# Design review: a minibinder for RNA polymerase subunit omega

The target is DNA-directed RNA polymerase subunit omega from Bacillota.

Target sequence: MGKQQPSVDQIIEEIGGSRYTLVIAAAKRARKITEGEPAMAKPLSNKPVLIALQEIADGKVKWEEPKTGIK

Starting binder: SPPTPEIVVSIPALGGGGREALRRALGPFFSPEQIDEILAEARRLAAAAELSAFDRELTDKAGREVTVFTLVVRGEDPNGEPRLLIAFIISP

Predicted structure:
Amino acid sequence: MGKQQPSVDQIIEEIGGSRYTLVIAAAKRARKITEGEPAMAKPLSNKPVLIALQEIADGKVKWEEPKTGIK
Amino acid sequence: SPPTPEIVVSIPALGGGGREALRRALGPFFSPEQIDEILAEARRLAAAAELSAFDRELTDKAGREVTVFTLVVRGEDPNGEPRLLIAFIISP
């Protein structure tokens, strides 16, 4: 088997929640990376949102359920 | 000044309703034309992949040069209708 990045479904299975929760978690972490926080993973990309997804897939990001409602 | 928080929207994958939702969410920062270009790119990429990311360098309404980092994920509403989950991070 070749190497693969984890799929969205695999990430959600590991962290729980929904695709919506994953997007919020990735966005919150990506914002911190754009503000200068060091990445906690060796990413396959230099795009902050993809770095954040890799960190979440690696189990390195703590996140909380969002409040109800989307603004 | 405080940083702009991340912006997350859920829009129908098809139809015109997503344009209005994005214009409400991004309108404080960008023109309708800029928002339409972002939406068009998000839809084009989401047609080809479950997950896509792209960035754009834009000048916002205040004249600031910013980078908009965008994540697009395909999803569904509770009735199985296709949606796009889109996050924007606006960074100076």

All structures here are computed, and every statement about binding is a prediction from a modeled interface, not a measurement.

## The binder's strands and the target's helices

The first step is L51F, on the binder's second strand, where Leu51 lies against target Val8 and Leu53. The predicted change in binding is a large decrease, and the starting design remains the baseline. The variant has no reliable placement on the target, so its contacts cannot be read. A rigid aromatic ring may fit poorly where leucine sits.

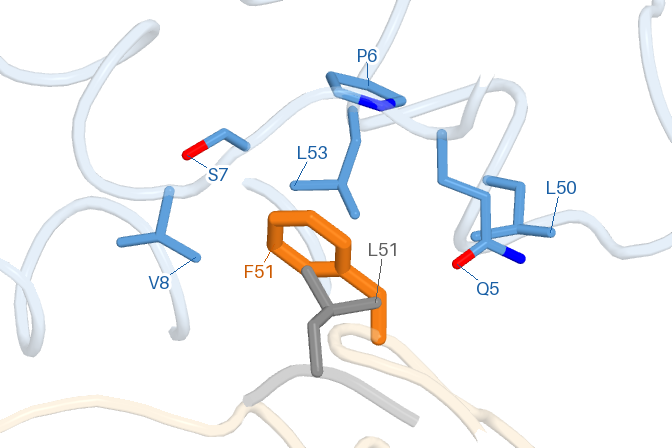
L51F near target Val8, Leu50 and Leu53, with the old side chain gray, the new one orange and target residues blue. Here and below, any dashes link polar atoms that lie close in one sampled model; the text follows the consensus of the predictions, so the two can differ.

The next step pairs V8Y with E50I. Binder Val8, on the first strand, contacts target Ile24. Binder Glu50, in a loop, touches target Val8 and forms a salt bridge with Arg19, while lying near the like-charged Asp9. Predicted binding after these mutations is much weaker, and both are dropped. The complex is too uncertain to interpret: crowding by tyrosine or loss of the salt bridge could be responsible.

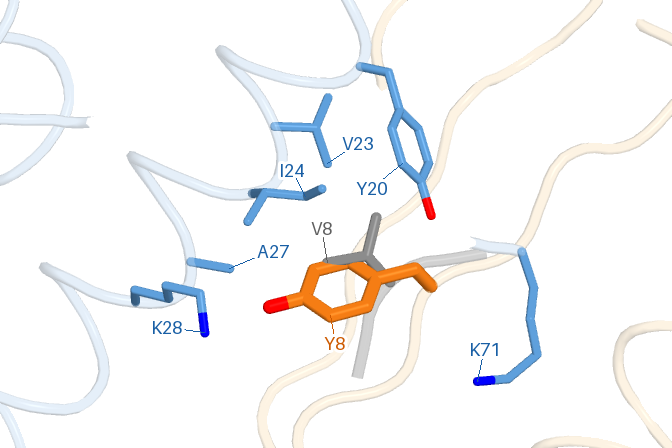
V8Y with target Tyr20, Val23, Ile24, Ala27 and Lys28.

V73G and S91Q follow. Val73, on the binder's third strand, rests on target Val23, and Ser91, on the fourth, grazes Thr34. One would expect this variant to bind much more weakly than the baseline, which stands. No dependable binding mode emerges. Glycine removes a hydrophobic contact and tends to destabilize strands, though the glutamine may also contribute.

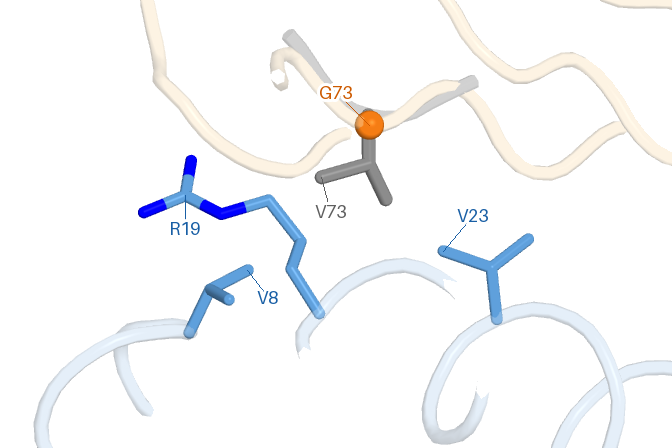
V73G beside target Val8, Arg19 and Val23.

## The edge facing target Arg31

The following step combines P3E and E6D. The binder's loop residue Pro3 brushes target Arg31 and Glu35. Its first-strand Glu6 lies against Ala27 and Lys28 and makes salt bridges with Lys28 and Arg31. The pair is a predicted setback and is not kept. Glu3 finds no lasting contact, and Asp6 retains only the Arg31 bridge. Aspartate has the same charge but is one carbon shorter, so lost reach is a plausible, though unisolated, cause.

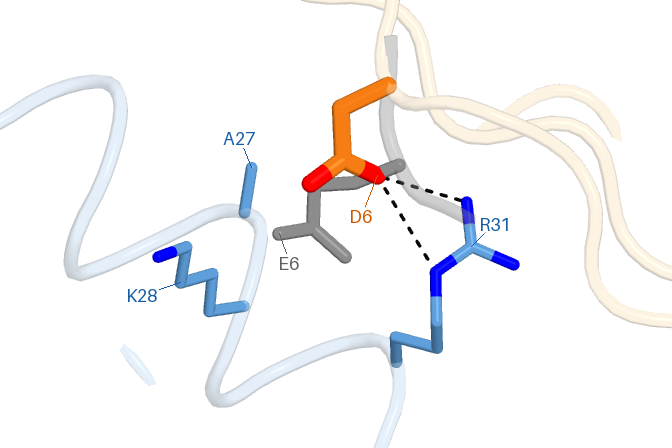
E6D with target Ala27, Lys28 and Arg31.

P5R changes a first-strand proline that only skims target Arg31. With it, the binder likely ranks above the baseline, and P5R is carried forward. Arg5 also only skims Arg31, while binder Ser10 gains contact with target Tyr20 and binder Leu85 loses Val23. These contacts do not readily explain the gain. Replacing proline, which lacks a backbone NH, may let the strand settle differently.

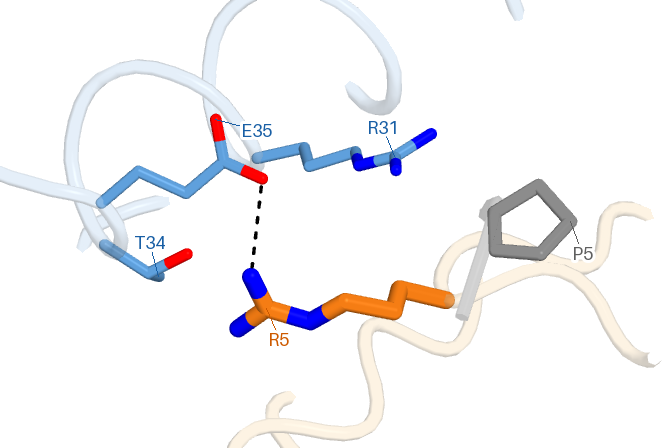
P5R near target Arg31, Thr34 and Glu35.

Next come R5M and A87S. Binder Arg5 has its marginal contact with target Arg31, and fourth-strand Ala87 lightly touches target Val23 and Ala27. The computed effect on binding is a steep decrease, so neither is adopted. The model cannot place this binder with confidence. A hydroxyl may be unwelcome against that nonpolar patch, but its effect cannot be separated from the methionine's.

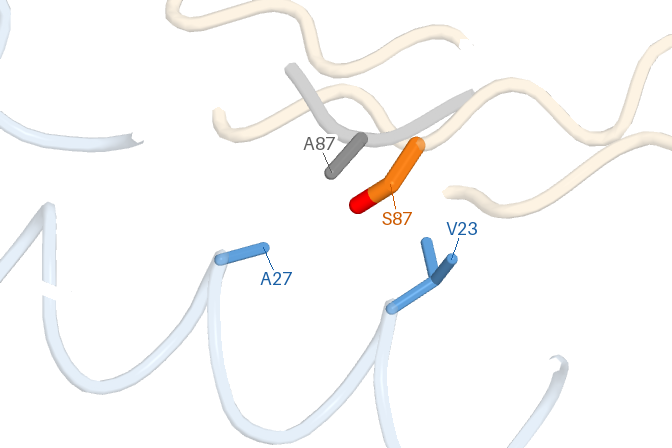
A87S facing target Val23 and Ala27.

## The surface from target Val8 to Val49

L51V and L71Q alter neighboring binder strands. Leu51 contacts target Val8 and Leu53, and third-strand Leu71 contacts Val49 and Leu53. Binding after this pair is predicted to be far weaker, leaving the baseline unchanged. The docking is unreliable. Shortening one leucine and making the other polar could strip hydrophobic cover from target Leu53, which both touch.

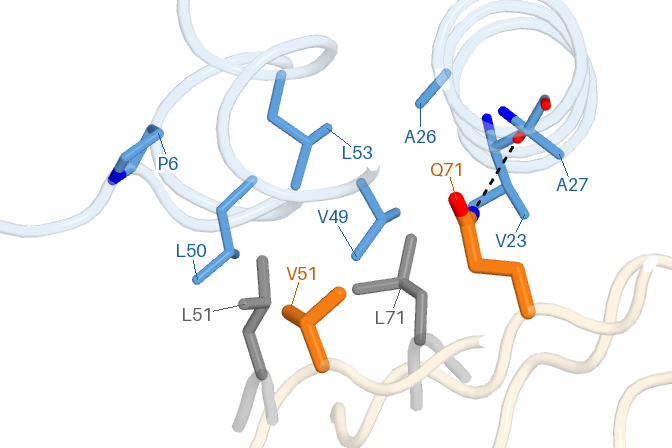
L71Q and L51V among target Pro6, Val23, Val49, Leu50 and Leu53.

R5Q is then tried with A53T. Binder Arg5 grazes target Arg31, and second-strand Ala53 sits against target Leu50. One would expect the variant to bind about as tightly as the baseline, which is retained. Gln5 has no persistent contact, and Thr53 meets target Val49 instead of Leu50. Binder Leu71 picks up target Val23, and binder Val73 picks up Arg19. Unless the mutations offset each other, arginine is not specifically needed at position 5.

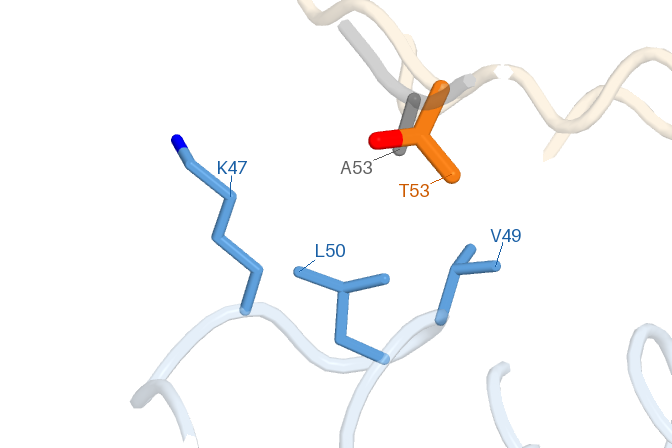
A53T with target Lys47, Val49 and Leu50.

L51E puts an acid in place of the binder leucine that touches target Val8 and Leu53. It is likely an improvement in binding and joins the baseline. Glu51 lies along target Ser7 and Val8 and hydrogen-bonds to the Val8 backbone. Binder Leu85 regains target Val23, while binder Val8 and Ser10 lose Tyr20 and the bridge from Glu50 to target Arg19 disappears. Backbone NH groups at the start of a helix often lack partners, so a carboxylate probably suits this spot, with glutamate's methylenes preserving some packing.

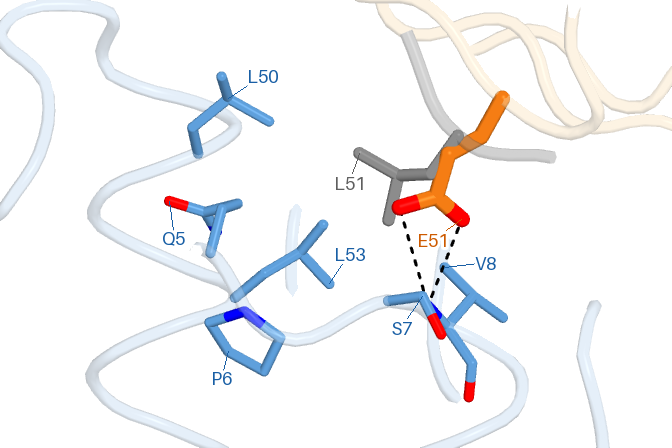
L51E with target Pro6, Ser7, Val8 and Leu53.

F69I changes the binder's third-strand phenylalanine, which rests on target Thr34 and Pro48. With F69I, the binder likely ranks far below the baseline, and the mutation is discarded. No trustworthy complex is obtained. Isoleucine branches close to the backbone and may be unable to lie against Pro48 as the ring does.

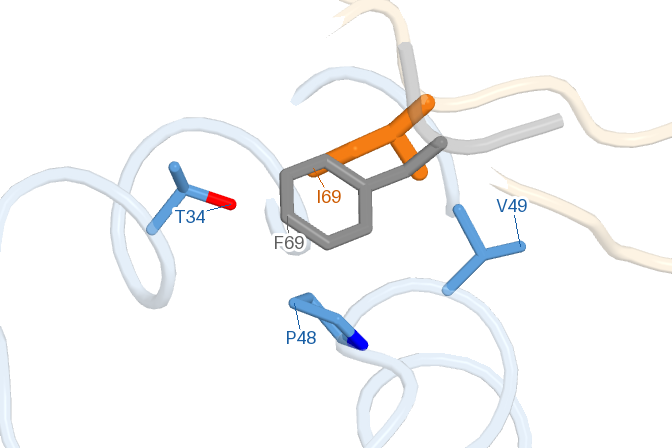
F69I beside target Thr34, Pro48 and Val49.

Another step combines E51S with F69I. Binder Glu51 contacts target Ser7 and Val8, including the backbone hydrogen bond, and Phe69 contacts Thr34 and Pro48. The predicted change in binding is a large decrease, and the baseline stays. Ser51 only brushes target Val8, and Ile69 keeps Thr34 but not Pro48. Binder Asp55 loses its salt bridge to target Lys47. New contacts from binder Val8, Glu50 and Ala53 to target Tyr20, the Asp9 backbone and Lys47, respectively, evidently do not compensate. Since F69I alone fares so poorly, the cost of serine is unclear.

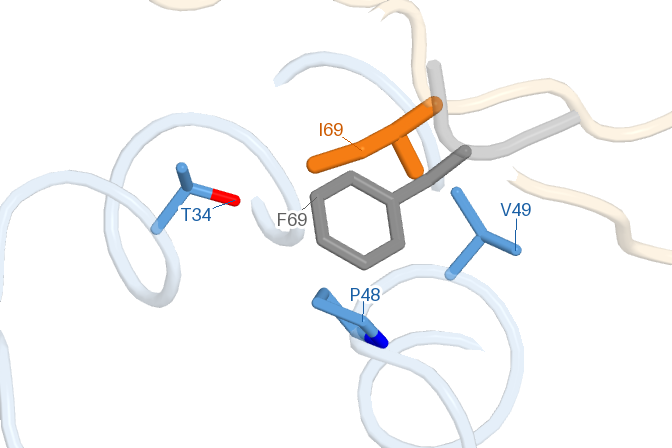
F69I, from the variant also carrying E51S, with target Thr34, Pro48 and Val49.

E50D and F69E come next. Binder Glu50 sits near the like-charged target Asp9, and Phe69 lies against Thr34 and Pro48. Predicted binding after the pair is stronger, and both enter the baseline. Asp50 remains near Asp9. Glu69 gives up Thr34, contacts Pro48 and Val49, and hydrogen-bonds to the Val49 backbone, while binder Ser10 regains target Tyr20. This resembles Glu51, with an acid meeting backbone near the start of a helix, but neither mutation can be credited alone.

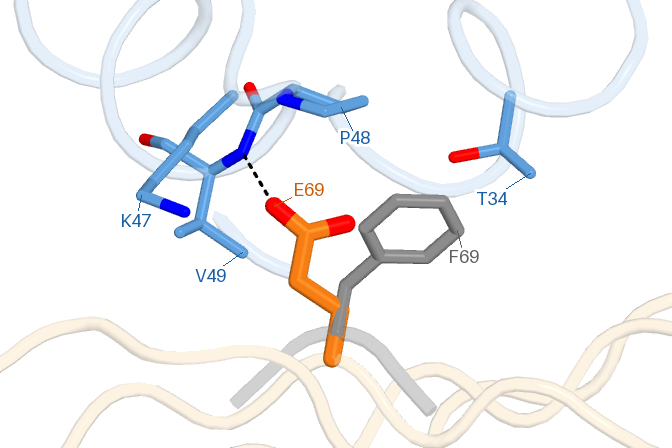
F69E with target Thr34, Lys47, Pro48 and Val49.

E69H replaces that binder glutamate, with its contacts to target Pro48 and Val49 and its backbone hydrogen bond. One would expect binding about as tight as the baseline's, and Glu69 stays. His69 touches only Pro48. Binder Leu71 gains target Leu53, and binder Asp55 loses its bridge to Lys47. The hydrogen bond therefore seems dispensable. Contact with Pro48, shared by phenylalanine, glutamate and histidine but not isoleucine, may matter more.

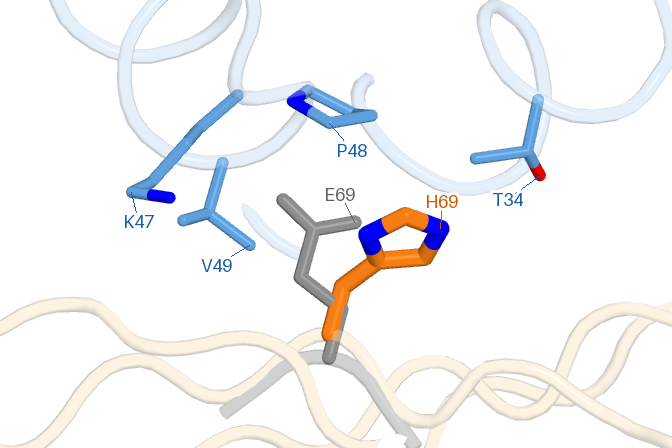
E69H with target Thr34, Lys47, Pro48 and Val49.

## The first and second strands

V8F enlarges binder Val8, which now nestles against target Tyr20, Val23 and Ile24. It is likely a major setback for binding and is not kept. Phe8 touches the same residues. Binder Leu71 and Val73 even gain target Leu53 and Val23, and binder Arg74 adds a backbone hydrogen bond to Arg19. The contacts do not explain the drop, although strain from a bulky ring would also fit the earlier V8Y result.

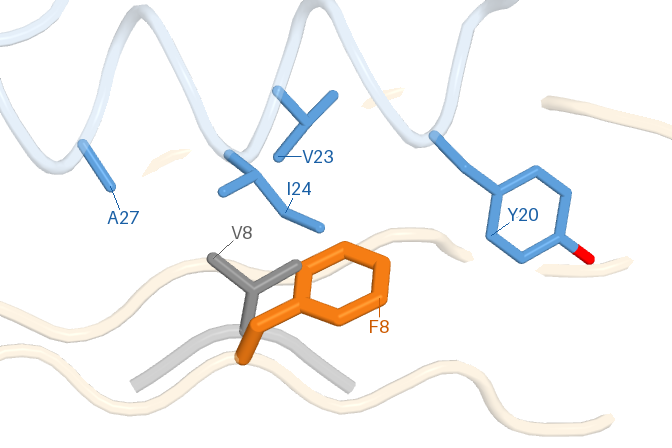
V8F against target Tyr20, Val23, Ile24 and Ala27.

E51L restores leucine where binder Glu51 contacts target Ser7 and Val8 and bonds to the Val8 backbone. With it, the binder likely ranks below the baseline, so glutamate remains. Leu51 returns to target Val8 and Leu53 without the hydrogen bond. Binder Asp50 gains a bridge to target Arg19, and Leu71 and Val73 gain Leu53 and Val23, while Glu6 loses its packing against Arg31. The reversal supports the preference for glutamate in a second background.

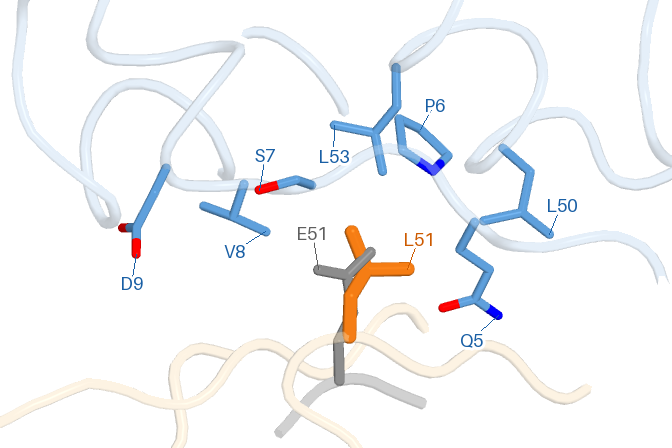
E51L with target Ser7, Val8, Asp9 and Leu53.

T4S is paired with E6R. The binder's loop residue Thr4 touches target Arg31 and Glu35 and makes a backbone hydrogen bond to Arg31. Binder Glu6 lies against Ala27, Lys28 and Arg31, with salt bridges to both basic residues. The computed effect on binding is a sharp decrease, and both are dropped. The binder's position becomes uncertain. Arginine facing Lys28 and Arg31 would turn attraction into repulsion, making it the likelier cause, though T4S is not tested separately.

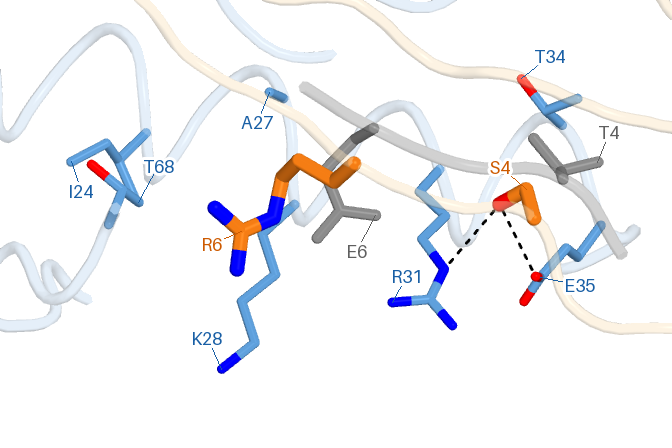
E6R and T4S near target Ala27, Lys28, Arg31 and Glu35.

## What the target favors

The best design carries P5R, E50D, L51E and F69E. It has a confidently modeled interface and is predicted to bind far better than the start.

Final binder: SPPTREIVVSIPALGGGGREALRRALGPFFSPEQIDEILAEARRLAAAADESAFDRELTDKAGREVTVETLVVRGEDPNGEPRLLIAFIISP

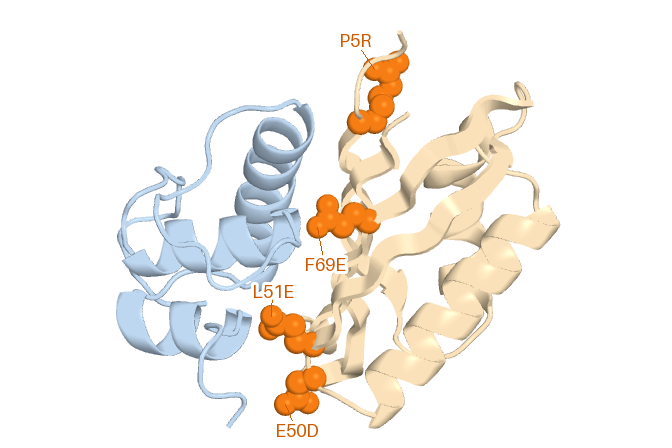
The whole final complex, with the target pale blue, the binder pale orange and side chains that differ from the start as orange spheres.

The predictions favor a hydrophobic center with acids around it. Binder Val8, Leu71, Val73, Leu85 and Ile89 cover target Val8, Tyr20, Val23, Ile24, Ala27, Ala30 and Val49, although positions 85 and 89 are untested. Position 8 appears to need a compact nonpolar side chain.

At the rim, the clearest predicted preference is glutamate at binder position 51, reaching the target's Val8 backbone. Glutamate also suits position 6, opposite Lys28 and Arg31. Position 69 accepts glutamate or histidine against target Pro48, and position 5 does better with arginine than proline, perhaps indirectly.

The predictions argue against phenylalanine at binder positions 8 and 51 and isoleucine at 69. On the weaker evidence of paired mutations, they also discourage tyrosine at 8, a shortened or positive side chain at 6, glycine at 73, and polar residues at 71 and 87.